User: How can a nanobody grip a site that mixes acidic side chains, which are costly to pull out of water, with hydrophobic patches and exposed backbone? The target is an ASCH domain-containing protein from Phyllobacteriaceae.

Target: MNAEVSRFWSRFRAAHPDAGSEPFDVFRVGDTDESADGGADLIVSGIKTATSSLPEELVDIGIPFPGALSVVIDGNARPRAVVETMQVSQTPFGEVDAMFAHDYGEWDRTLETWKARNGAHYRAVCEGLGLEWHEQRELICERFKVVFSDTAHHAPSRSMSHG

Starting nanobody: EVQLAESGGGLVEPGGSLRLSCAASGRISPLYVLGWGRQAPGKQRELVATITYGGKTKYVDSVKGRFTISRDNAKNTVYLQMNSLKPEDTAVYYCNAFRLDRHSYDRESWGQGTQVTVSS

The two are predicted to dock like this:
């Protein structure tokens, strides 16, 4: 956990004394630094309130649970928010519905695009691990909300935080 | 957090062979793909070979049939066997590790590099 994330977490803990010494996870949304800036914006703005993973993607951090607190970072590894996991479910890839794709909040928010983009990603993960991909593979589907953001301290003078 | 240490570079005549090694330290999970990139003078660094935890390999066309990547998961080590070397293979070769899970902020690491020079 970098020093900036550590300081951000400490500020969060000052207002939330029951939080642990470390977040459950520190993560970003997006494959590039630029797309990760946009991904953090989607979460901070409340457009993205859901995410999904293969269980195999979570072997290093564990499966999230209701009440888990995680830090979202942008493309420069700067902390943007603390999110709280509200709901976790297991859903086969092929049974994900349009409401989940909408709340996933990325791309055009349609099920068709969600399946195309995430299907390609999960197939690549399975292939990299030597596993067979199929649409009955269960996903860990998570819903979350922003419980802390740093709008006053990290806002640049040209403010990109109103949006 | 993954630290990468390359070895095995050097000067070799055209047609010769070199074997590069890279030791990865720190926490290595099956989610890491290991690889080798190179940066020739005046060019951008680019991956030339990768290998997954499960043993699946990929190569750029310019090295297929001449280079072989392998990994030892127990030792967290990746190797590049380079045969039939050509002057255009001259570059700094870098060990690479990147994660398959797209949400990790520590997705990619590069080593310090080792020079390979193929001189006629």
């Amino acid at each position: 956990m970098n020093a900036e994330v550590s300081r951000f977490w400490s500020r969060f803990r000052a207002a939330h004394p029951d939080a642990g010494s470390e977040p459950f996870d520190v993560f970003r949304v997006g494959d590039t630094d630029e797309s990760a800036d946009g991904g953090a914006d989607l979460i901070v703005s409340g457009i993205k309130t859901a995410t999904s993973s293969l269980p195999e993607e979570l072997v290093d951090i564990g499966i999230p649970f209701p009440g888990a607190l995680s830090v979202v970072i942008d493309g420069n590894a700067r902390p943007r928010a603390v999110v709280e996991t509200m709901q976790v479910s297991q859903t086969p890839f092929g049974e994900v519905d349009a409401m989940f794709a909408h709340d996933y909040g990325e791309w055009d928010r349609t099920l068709e695009t969600w399946k195309a983009r995430n299907g390609a990603h999960y197939r690549a993960v399975c292939e990299g691990l030597g596993l067979e991909w199929h649409e009955q593979r269960e996903l860990i589907c998570e819903r979350f909300k922003v419980v802390f953001s740093d709008t006053a301290h990290h806002a640049p003078s040209r403010s990109m935080s109103h949006g | 957090e993954v630290q990468l240490a390359e070895s095995g570079g050097g000067l070799v005549e055209p047609g010769g062979s070199l074997r590069l090694s890279c030791a990865a330290s720190g926490r290595i999970s099956p989610l890491y793909v290991l690889g080798w990139g190179r940066q020739a003078p005046g060019k951008q660094r680019e991956l030339v070979a990768t290998i997954t935890y499960g043993g699946k390999t990929k190569y750029v066309d310019s090295v297929k049939g001449r280079f072989t990547i392998s990994r030892d998961n127990a030792k967290n080590t990746v190797y590049l066997q380079m045969n039939s070397l050509k002057p255009e293979d001259t570059a700094v070769y870098y060990c690479n590790a990147f994660r398959l899970d797209r949400h990790s902020y520590d997705r990619e690491s590069w080593g310090q590099g080792t020079q390979v020079t193929v001189s006629s």

Advisor: It has to balance charge pairing, packing and hydrogen bonding. All structures and binding changes here are computed, not measured. Numbering is sequential along each chain, with no antibody scheme.

User: What does S104R do in the binder's CDR3?

Advisor: It ranks better and becomes the current lead. Serine only grazes target R28, whereas arginine forms a salt bridge with target D25, probably helped by its length and positive charge.

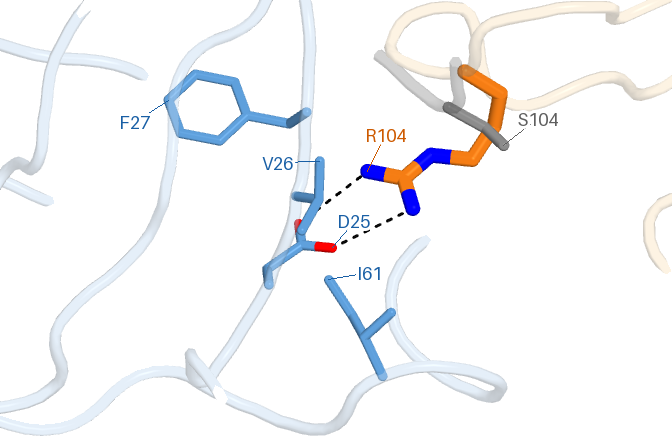
S104R near target D25, V26 and F27, with the old side chain gray, the new one orange and target residues blue. Throughout, dashed lines are the polar contacts of just the one model drawn; the description keeps to bonds found in a majority of the models.

User: What about adding L31D+R102H?

Advisor: The calculation strongly disfavors it. In the lead, CDR1's L31 rests against target E57 and V59, while R102 hydrogen-bonds to target Y104 and N118. The variant cannot be placed reliably, and neither swap can be singled out.

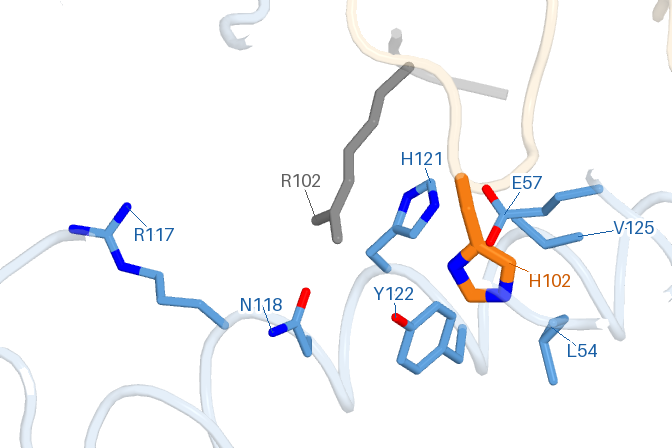
R102H overlaid on the earlier pose, near target N118, H121 and Y122.

User: And T52L+D101S?

Advisor: It ranks far worse. CDR2's T52 normally touches target G128, and CDR3's D101 touches target E57. With no dependable pose, the new contacts are unknown.

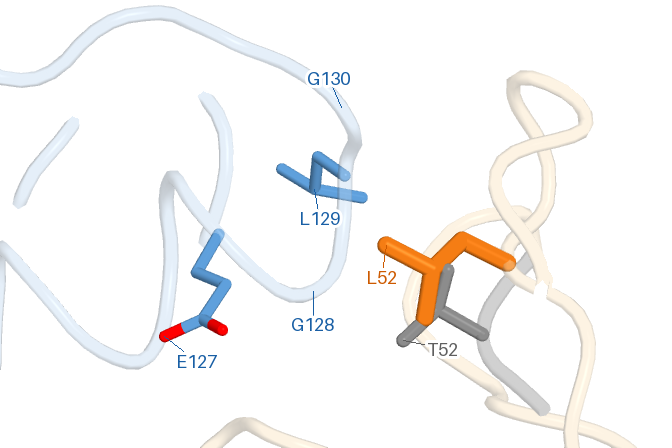
T52L beside target E127, G128 and L129.

User: How does R102Y fare?

Advisor: It is predicted to bind more weakly. Tyrosine still touches target H121 and adds contacts with target R28, G30 and D31, but the hydrogen bonds to target Y104 and N118 disappear, as does binder R107's salt bridge to target D31. The new contacts apparently cannot compensate.

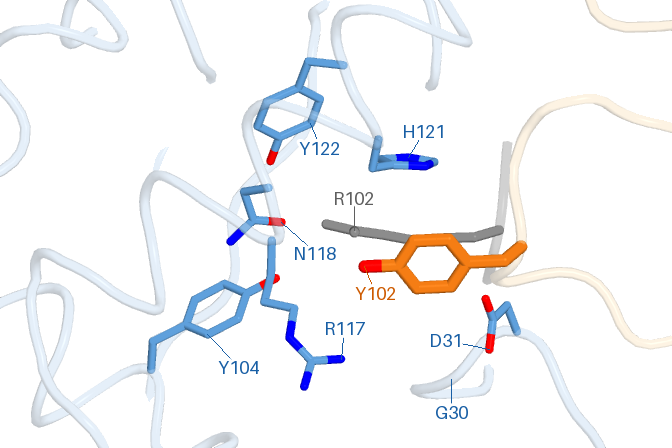
R102Y among target D31, Y104, N118 and H121.

User: What happens with S29Y+R104L?

Advisor: The modelled interaction gets much weaker, leaving no trustworthy pose. The swaps remove the side chains that hydrogen-bond to target D60 and pair with target D25. Either loss could matter.

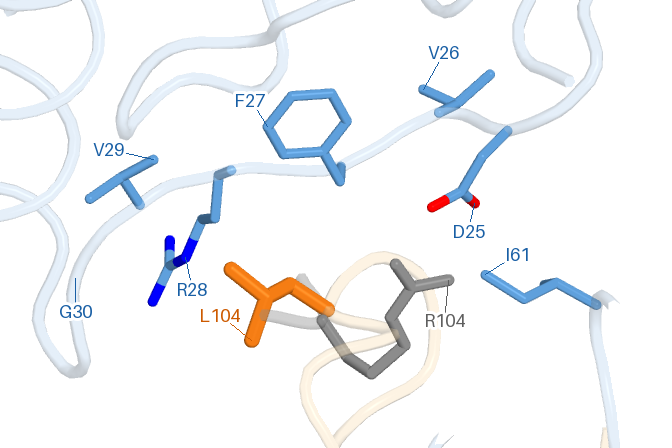
R104L near target D25, V26 and F27.

User: And D101S alone?

Advisor: It ranks worse. Serine turns a packing contact with target E57 into a hydrogen bond, but among other shifts, binder K56 loses its salt bridge to target E127. The drop is smaller than with T52L+D101S, suggesting that leucine adds harm in that pair.

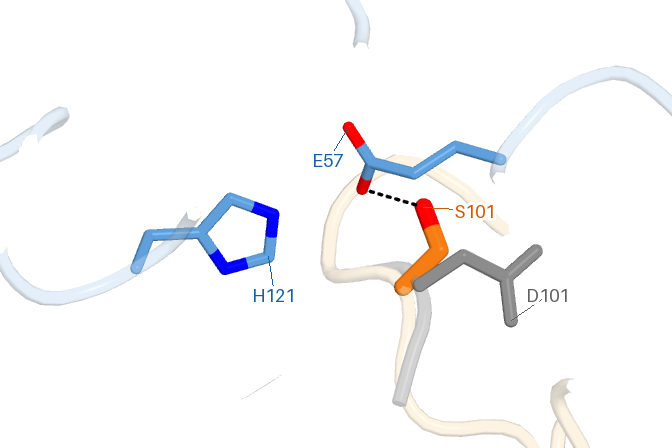
D101S beside target E57 and H121.

User: What about T52S+Y105F?

Advisor: This variant is favored by the calculation and becomes the current lead, retaining S104R. S52 keeps its contact with target G128 and hydrogen-bonds to its backbone, as the backbones of binder Y53 and G54 now do too. F105 trades target R28 for I73 while staying against N76 and A77. The smaller serine may let CDR2 settle closer, though this pair alone cannot assign credit.

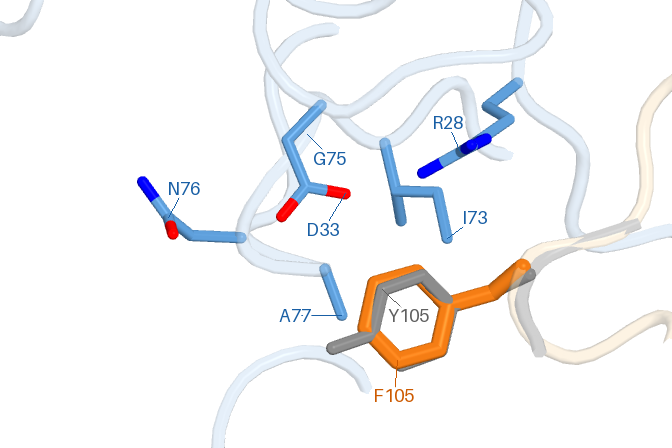
Y105F near target R28, I73, N76 and A77.

User: How does D101Y compare?

Advisor: It ranks far worse, with no reliable placement. An aromatic ring may be too bulky where aspartate lies against target E57, though size would not explain the serine result.

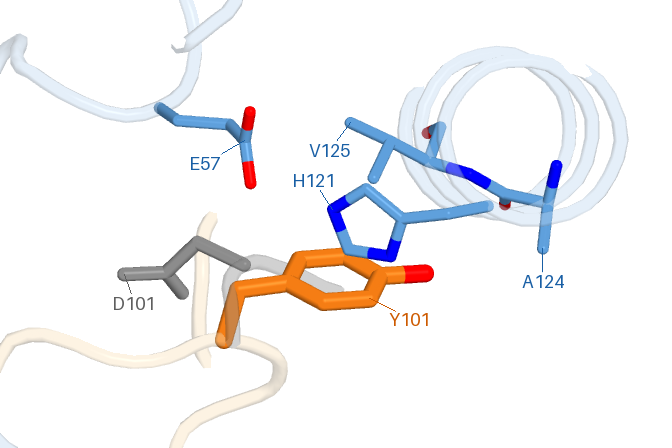
D101Y near target E57, H121 and V125.

User: What does R99N do in CDR3?

Advisor: It is predicted to bind more tightly and joins the current lead. Arginine's salt bridge with target D60 goes, and asparagine makes no lasting target contact. Binder R102 gains a hydrogen bond to target H121, while some CDR3 packing is lost. The loop may settle more favorably, but the contacts do not clearly explain the gain.

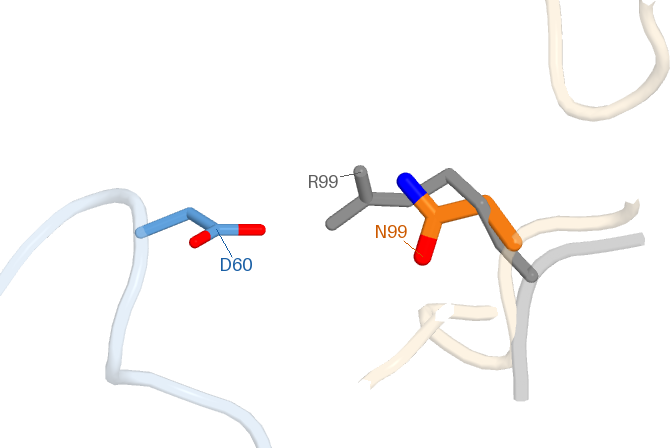
R99N beside target D60.

User: And reverting with F105Y?

Advisor: The ranking is essentially unchanged, so the lead keeps F105. Both rings lie against target I73 and A77, and tyrosine's added contacts with target R28 and N76 bring no evident benefit. This hints that T52S drives the earlier paired gain.

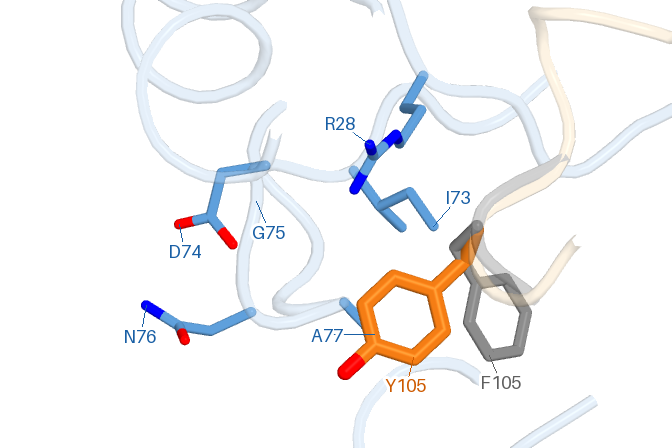
F105Y among target R28, I73, N76 and A77.

User: What about Y53H in CDR2?

Advisor: The modelled interaction gets weaker. Y53 makes a backbone hydrogen bond with target G128, which histidine merely brushes. The side chain may help position the main chain.

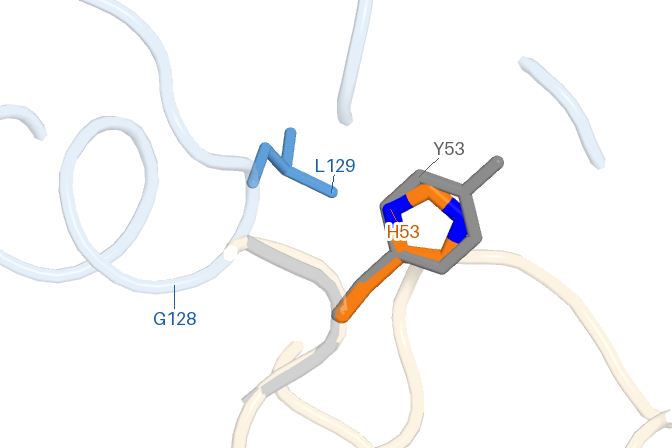
Y53H near target G128 and L129.

User: How does G54L+L100M fare?

Advisor: It is strongly disfavored by the calculation. L54 touches target L129, G130 and L131, and M100 sits more fully against target V125 and G128 than leucine does. However, binder positions 53 and 54 lose their backbone bonds to target G128, and K56 loses its salt bridge. Packing seems a poor substitute, though either swap could be responsible.

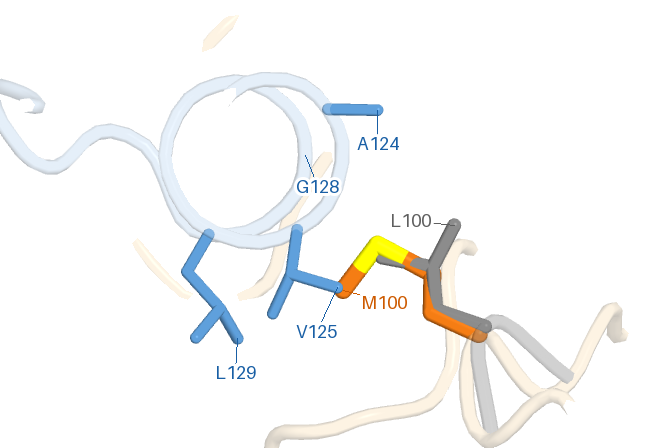
L100M beside target V125, G128 and L129.

User: And Y53L?

Advisor: It ranks far worse. The pose shifts, leucine hardly reaches target G128, and the backbone bonds from binder positions 53 and 54 vanish, along with K56's salt bridge and F105's contact with target I73. Taken with histidine, this suggests that tyrosine's large ring supports the loop's placement.

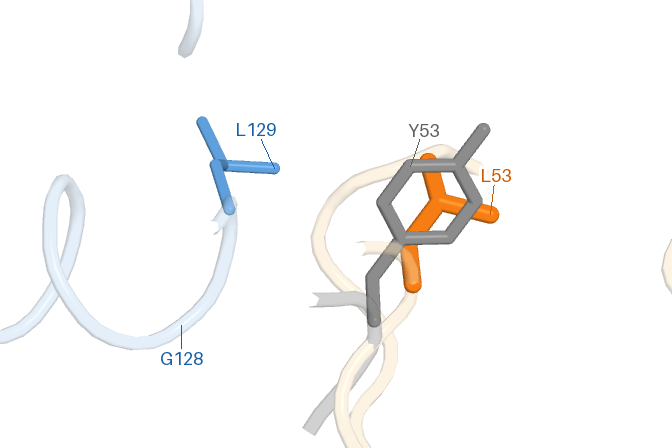
Y53L near target G128 and L129.

User: What happens with L31K+K56N?

Advisor: Predicted binding is much weaker, and no credible pose emerges. One swap puts a charge where leucine meets target E57 and V59, and the other removes the partner of target E127. Their effects cannot be separated.

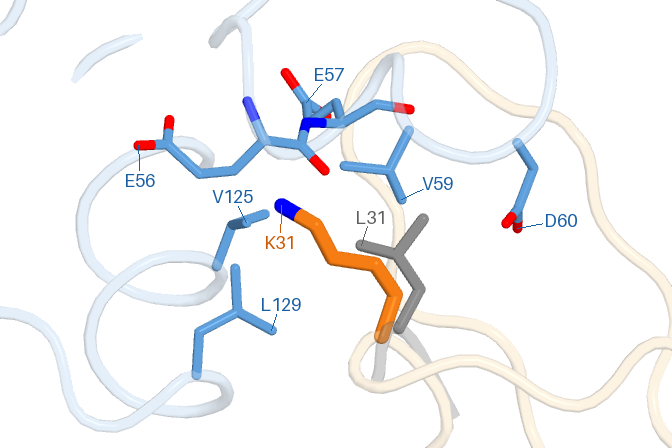
L31K overlaid on the earlier pose, near target E57, V59 and D60.

User: What does G54N do?

Advisor: It ranks worse. Asparagine hydrogen-bonds to the backbone of target L129 and G130, but binder positions 52 to 54 lose their bonds to target G128. A side chain here probably disturbs the close approach that glycine allows.

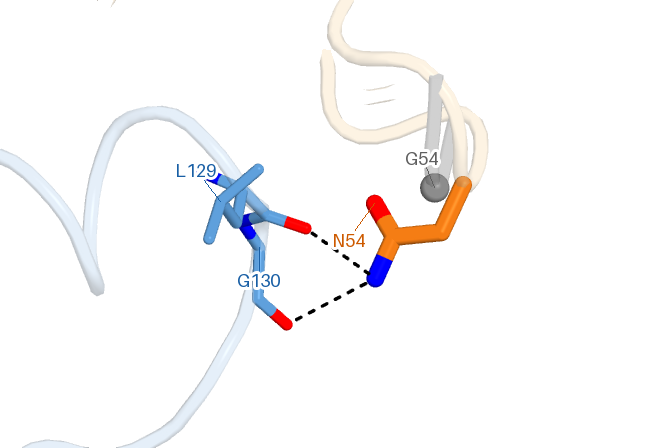
G54N near target L129 and G130, with the old binder overlaid on the new pose.

User: And G54D?

Advisor: The modelled interaction gets far weaker. Aspartate rests against target G130, the same bonds to target G128 break, and binder K56 also parts from target E127. Negative charge near that glutamate may compound the cost of replacing glycine.

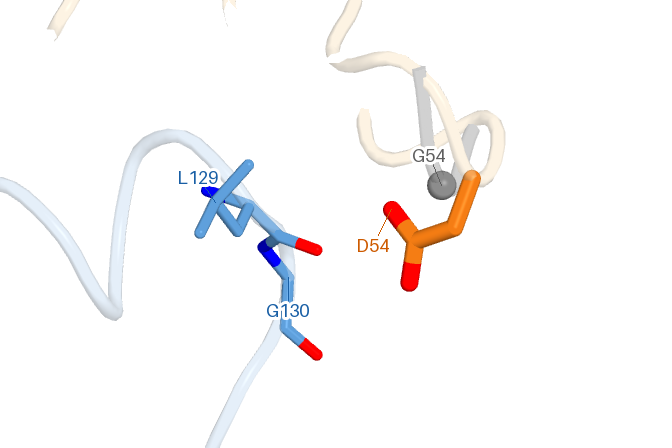
G54D near target L129 and G130, with the old binder overlaid on the new pose.

User: How about R102K?

Advisor: The calculation disfavors it. Lysine keeps the charge and the packing against target H121, but loses the hydrogen bonds to target Y104, N118 and H121. As with tyrosine, the missing feature appears to be arginine's branched array of hydrogen-bond donors.

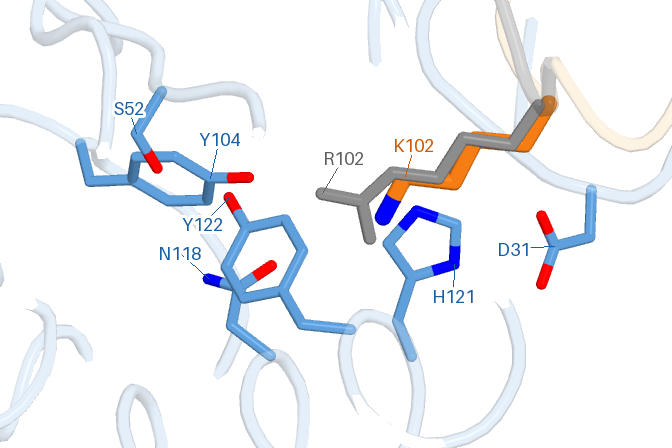
R102K among target Y104, N118 and H121.

User: Which design comes out best?

Advisor: The lead carrying T52S+R99N+S104R+Y105F, which ranks far better than the start and has a confidently predicted interface.

Its sequence: EVQLAESGGGLVEPGGSLRLSCAASGRISPLYVLGWGRQAPGKQRELVATISYGGKTKYVDSVKGRFTISRDNAKNTVYLQMNSLKPEDTAVYYCNAFNLDRHRFDRESWGQGTQVTVSS

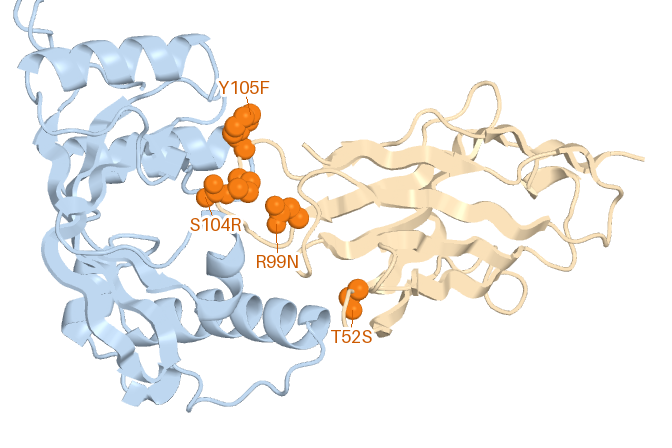
The final complex, with the target pale blue, the binder pale orange and the side chains changed from the start as orange spheres.

User: What does this target want from a binder?

Advisor: The predictions favor a CDR2 that hydrogen-bonds to the backbone of target G128, using a small serine at 52, tyrosine at 53 and glycine at 54, while K56 pairs with target E127. In CDR3, they favor arginine at 102 for target Y104, N118 and H121, arginine at 104 for target D25, and either phenylalanine or tyrosine at 105 against target I73 and A77. Binder S29 bonds to target D60 and binder L31 lies against target E57 and V59, although neither is varied alone.

They disfavor replacing binder Y53, G54, D101 or R102 with the alternatives tried, and trading CDR2's backbone bonds for extra packing. Not every target acid needs a positive partner, either: at binder position 99, asparagine ranks better than a salt-bridging arginine.